The binder covered a surface made of several loops, neighbouring strands and part of a helix on a bacterial protein containing a restriction endonuclease domain. This surface was rich in arginine, with nonpolar patches between the charges.

Target sequence: MRLVRAARSQYAASGYTRIFADLPGERPPRSLHLPGFSPSRPDLTGRDPANRLLVVEVETCDTLDLEETARQWQLFRAYADNCGGEFHLVVPEECRDRATEILDRLSLRVDRLLSFPLAEA

Starting binder, an 89-residue minibinder: MFLDRLEARIERALETLRARRNPRLREHLAAYEEFRRNQRVGGGTVEGLRAAMTPEERTRFGRLAAAVIDIEPDDPDDDRIARLIDALS

The binder's fourth helix lay against target Y79, N82 and C83, its fifth helix against target H33 and P35, and its D70 and D74 paired with target arginines. Every structure and binding effect described here was computed, not measured.

## Trial 1: I71V

Binder I71, on the fourth helix, only grazed target N51. Per the model, I71V probably boosted affinity, and it was carried forward.

The smaller valine made no steady target contact. Elsewhere, binder R20 and H28 lost hydrogen bonds to the target backbone. These contacts do not explain the gain.

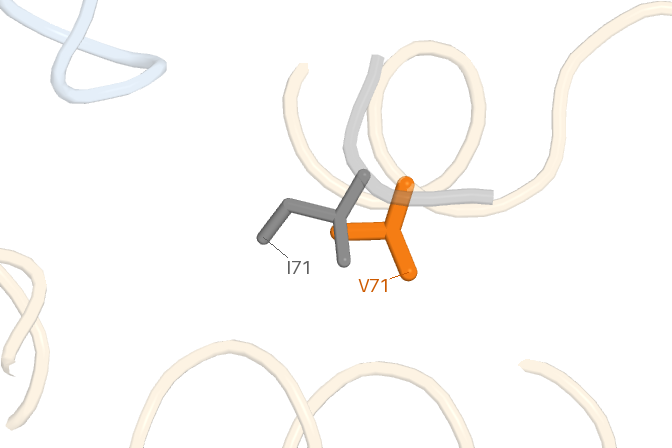
The I71V site, with no target residue near enough to draw; close-ups show the old side chain in gray, the new in orange and target residues in blue. Dashes in these pictures mark polar contacts in a single prediction; only those that persist from model to model count as bonds in the text.

## Trial 2: S89Q

Binder S89, the last residue of the chain, brushed target P35 and G36. S89Q was predicted to be binding-neutral and was not kept.

Glutamine packed against P35 and hydrogen-bonded to the G36 backbone. Contacts at a mobile chain end may barely repay the cost of holding it still.

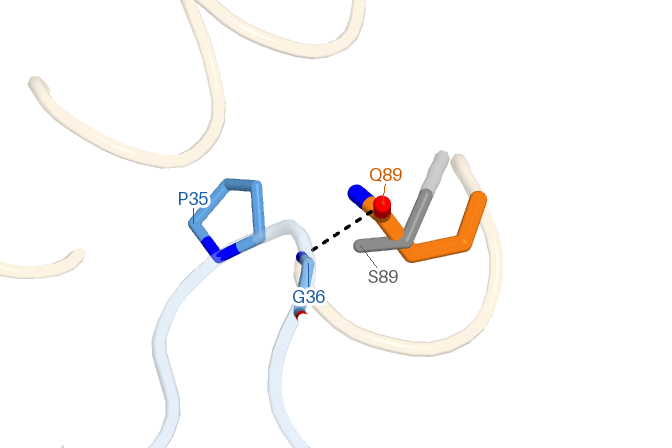
S89Q beside target P35 and G36.

## Trial 3: D70N

Binder D70, on the fourth helix, held target R47 through a salt bridge and a backbone hydrogen bond, and rested on target L53 and C83. With D70N, predicted affinity fell, so aspartate stayed.

Asparagine kept the backbone bond and C83 contact, but lost L53 and traded the salt bridge for a neutral hydrogen bond. It probably still paid to shed water in this partly nonpolar site, while getting less back.

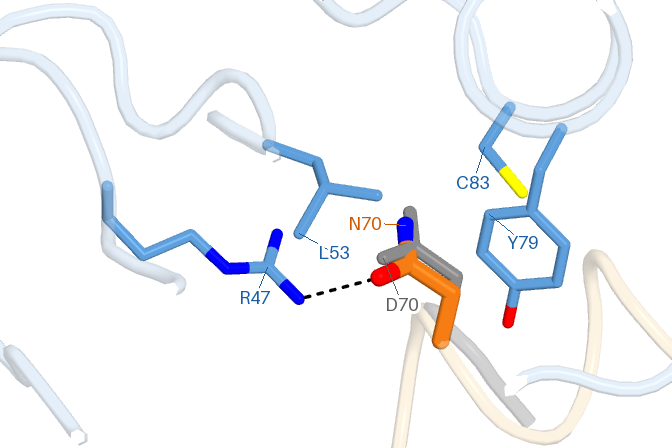
D70N among target R47, L53, Y79 and C83.

## Trial 4: R20Q

Binder R20, on the first helix, sat near the like charge of target R47. The R20Q variant, set against the best design so far, was an equivalent binder in the model and was set aside.

Glutamine only skimmed target N51 and R52. Removing the like charge brought no benefit, perhaps because water already screened the repulsion.

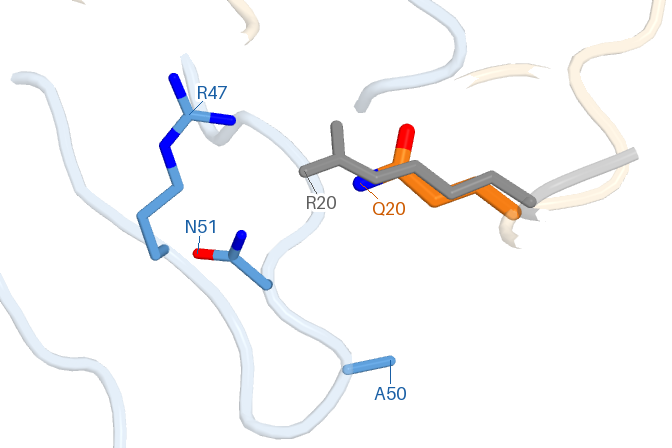
R20Q with target R47, A50 and N51.

## Trial 5: R63I

Binder R63, on the fourth helix, lay against target P35 and N82, with a backbone hydrogen bond to N82. R63I was evaluated, predicted to bind far more weakly than the best design so far, and dropped.

Isoleucine retained the P35 contact and backbone bond but no longer packed against N82. New contacts from binder R24 and D74 did not compensate. A short, branched, nonpolar side chain may suit this partly polar spot poorly.

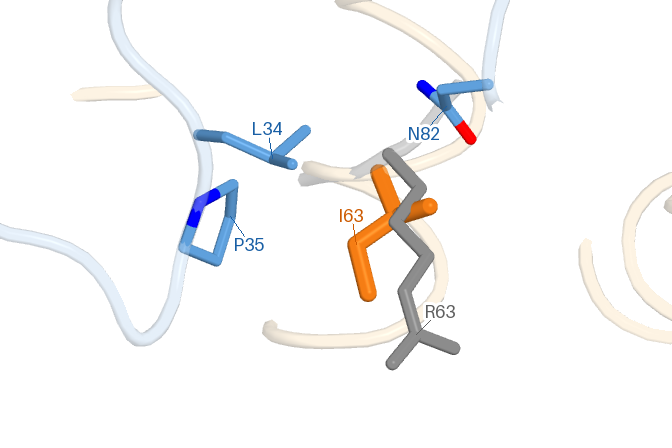
R63I near target L34, P35 and N82.

## Trial 6: G62W

Binder G62, on the fourth helix, made slight contact with target P35. Per the model, G62W probably lowered affinity, and glycine was retained.

Tryptophan packed against P35, often a good partner for an aromatic ring. However, binder R63 stopped packing against target N82, and binder D74 lost its salt bridge to target R27. The bulky ring may have disturbed how the helix sat.

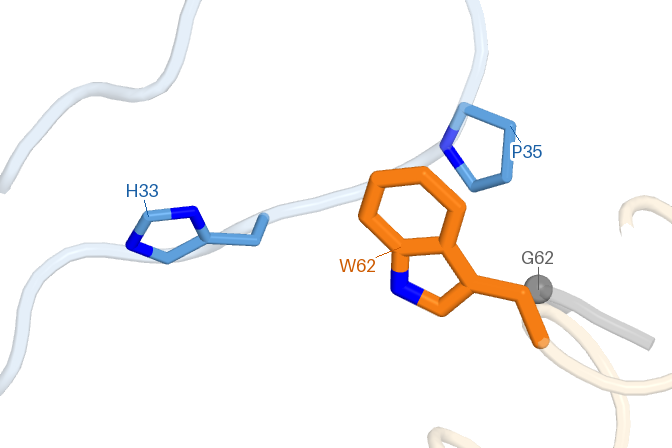
G62W beside target H33 and P35.

## Trial 7: D86S

Binder D86, on the fifth helix, hydrogen-bonded to target H33. D86S was a predicted loss for binding and was discarded.

Serine made only glancing contact with target H33 and P39. It was probably too short to replace the carboxylate as a partner for the histidine ring.

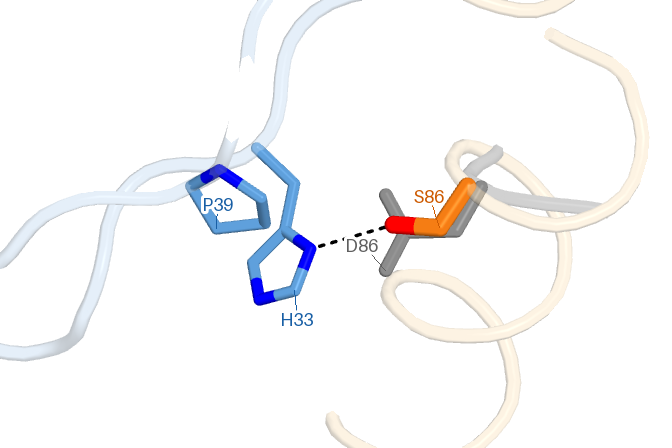
D86S with target H33 and P39.

## Trial 8: D70A

Binder D70 still paired with target R47 and lay against target L53 and C83. With D70A, computed affinity rose, and this design, carrying I71V+D70A, became the best so far.

Alanine gave up the salt bridge and L53 contact, kept the backbone bond to R47, and packed against target Y79 and C83. Binder L17 also reached C83, and binder R20 regained its hydrogen bond to the target N51 backbone.

One reading fits both mutations at this position. Burying a polar group here was costly: aspartate repaid part of the cost with its salt bridge, asparagine repaid less, and alanine avoided it.

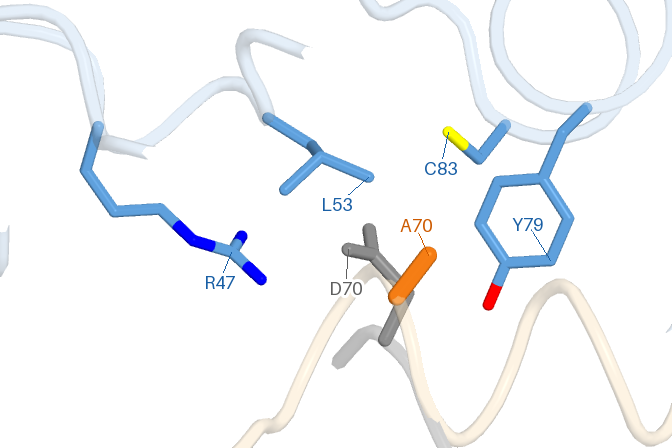
D70A among target R47, L53, Y79 and C83.

## Trial 9: D86Y

Binder D86 now both hydrogen-bonded to target H33 and packed against it. The D86Y variant, set against the best design so far, was a much weaker binder in the model and was rejected.

Tyrosine found no steady target contact, and the salt bridge from binder D74 to target R27 disappeared. Neither a small nor a large hydroxyl-bearing residue had replaced aspartate, suggesting that its charge or geometry mattered.

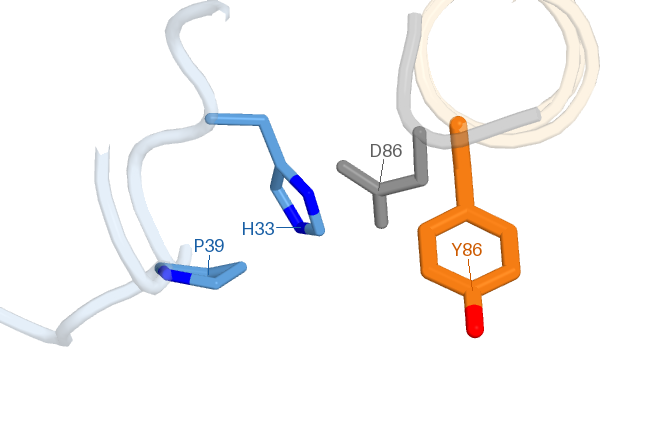
D86Y with target H33 and P39.

## Trial 10: R24E

Binder R24, in the loop after the first helix, lightly touched target D81 and N82. On evaluation, R24E was predicted to bind about as strongly as the best design so far, which stood.

Glutamate touched the same residues just as lightly. Tolerance of a charge reversal near D81 suggests a side chain facing mostly into water.

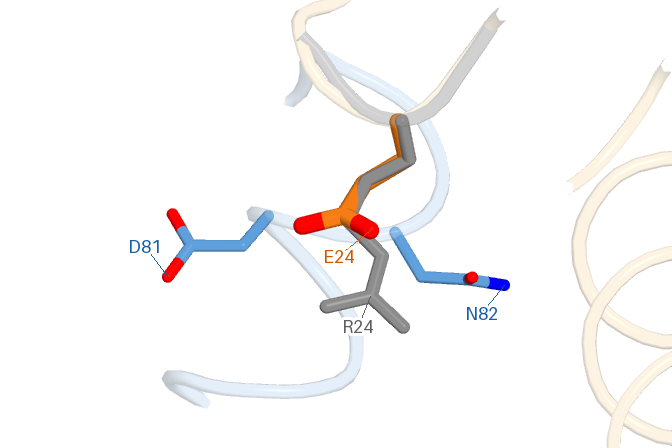
R24E near target D81 and N82.

## Trial 11: I69K

Binder I69, on the fourth helix, grazed target R47 and Y79. Per the model, I69K probably lowered affinity sharply, so it was not adopted.

The binder shifted on the target, leaving lysine in faint contact with R47. Binder A70 left target Y79, and binder D74 and D79 lost their salt bridges to target R27 and R30. A positive charge was probably unwelcome among these arginines.

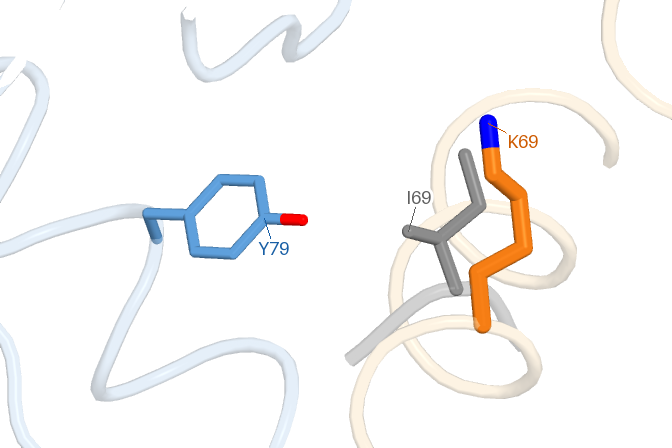
I69K beside target Y79.

## Trial 12: A66S

Binder A66, on the fourth helix, was in light contact with target H33, L34, Y79 and N82. A66S was a large predicted loss for binding and was abandoned.

The variant could not be placed on the target with confidence, so its contacts are unknown. Possibly the hydroxyl lacked room or a partner in this enclosed spot, or serine weakened the helix.

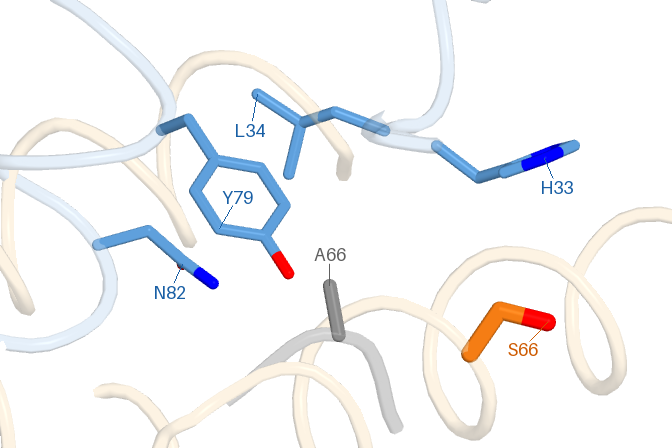
A66S, overlaid on the earlier design's pose, with target H33, L34, Y79 and N82.

## Trial 13: N22H

Binder N22, in the loop after the first helix, brushed target D81, N82, C83 and G84. With N22H, predicted affinity fell steeply, and asparagine remained.

No reliable bound arrangement emerged, leaving the cause uncertain. The larger ring may have crowded the end of the target helix or altered the binder's loop.

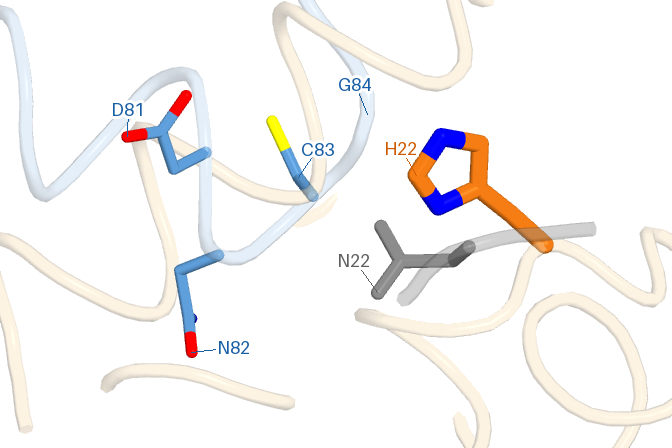
N22H, overlaid on the earlier design's pose, with target D81, N82, C83 and G84.

## Trial 14: R63K

Binder R63 rested on target P35 and kept its backbone hydrogen bond to target N82. The R63K variant was modelled as equivalent in binding to the best design so far and did not replace it.

Lysine preserved both interactions, and binder D78 gained a backbone hydrogen bond with target R30. Isoleucine had preserved both too, so the difference probably lay in the length, flexibility or charge that lysine shares with arginine.

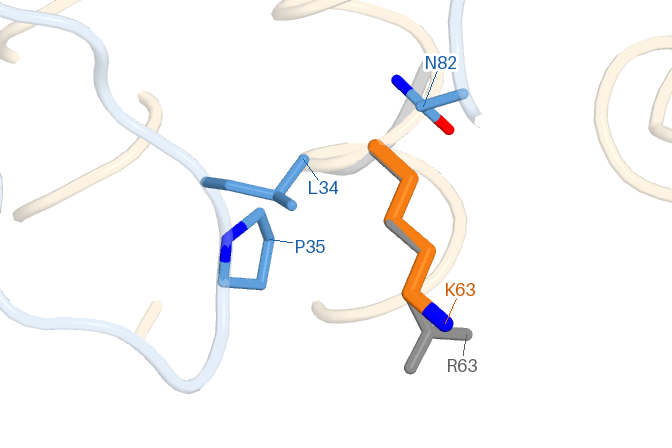
R63K near target L34, P35 and N82.

## Trial 15: A82S

Binder A82, on the fifth helix, packed against target H33. When evaluated, A82S was predicted to bind about as strongly as the best design so far, and alanine stayed.

Serine held the H33 contact and added a hydrogen bond to target R30. That bond may simply have replaced one with water.

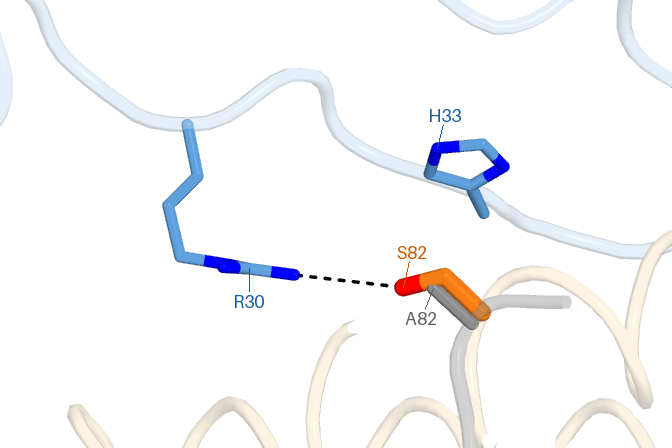
A82S with target R30 and H33.

## Trial 16: R24N

Binder R24 still only skimmed target D81 and N82. Per the model, R24N probably did not alter affinity, and it was left out.

Asparagine hydrogen-bonded to the D81 backbone. Positive, negative and neutral residues had now fared alike here, suggesting that the position contributed little.

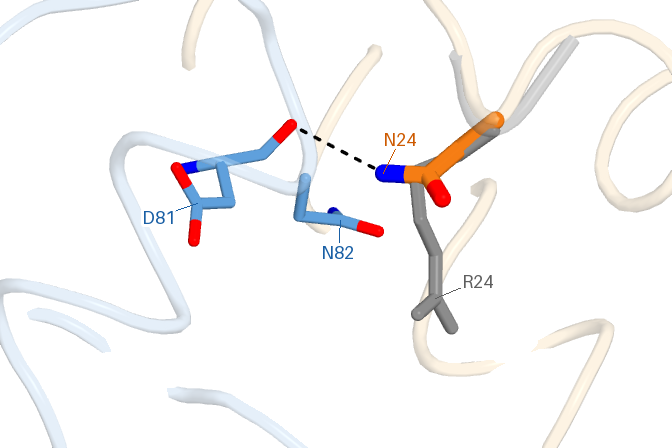
R24N near target D81 and N82.

## Trial 17: I69R

Binder I69 remained in slight contact with target R47 and Y79. I69R was a large loss for predicted binding and was not kept.

Arginine brushed target H33 and Y79, and binder L17 lost contact with target C83. As with lysine, repulsion from the target's arginines is a plausible cause, though isoleucine may also have supported the binder's own fold.

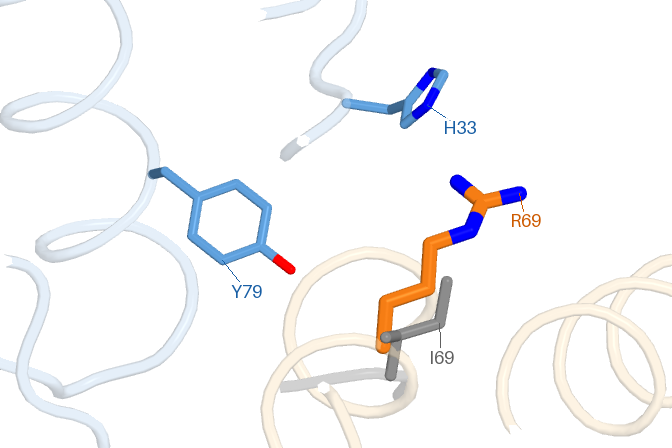
I69R beside target H33 and Y79.

## What the target wants

The best design overall carried I71V+D70A. It was predicted to bind far better than the starting design, with a confidently modelled interface.

Final binder: MFLDRLEARIERALETLRARRNPRLREHLAAYEEFRRNQRVGGGTVEGLRAAMTPEERTRFGRLAAAVIAVEPDDPDDDRIARLIDALS

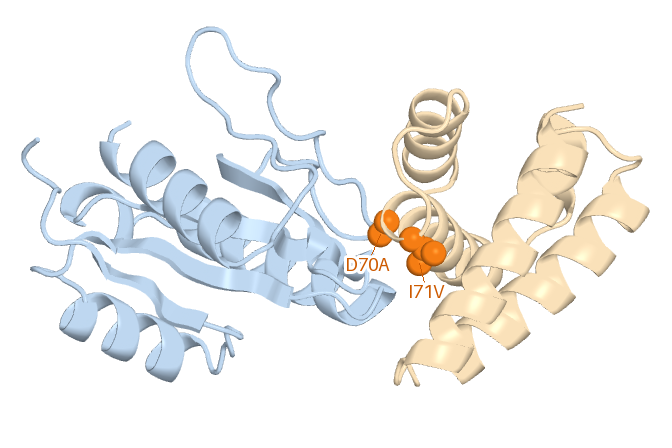
The final complex, with the target in pale blue, the binder in pale orange and the side chains changed by I71V+D70A as orange spheres.

At the centre, the predictions favor small nonpolar side chains on the binder's fourth helix: alanine at 66, alanine at 70 against target Y79 and C83, and valine over isoleucine at 71. Position 63 suits arginine or lysine, lying on target P35 with a backbone hydrogen bond to target N82.

On the fifth helix, they favor aspartate at 86 for target H33, supported by packing from binder A82 and I85. Binder D74 pairs with target R18 and R27, and binder D79 with target R30, although neither aspartate was mutated to test its value. Binder positions 20, 24, 82 and 89 tolerated the mutations tried, but their new hydrogen bonds, where any formed, brought no predicted gain.

The predictions argue against positive charge at binder position 69, serine at 66, asparagine at 70, isoleucine at 63, bulky rings at 22 or 62, and giving up the aspartate at 86.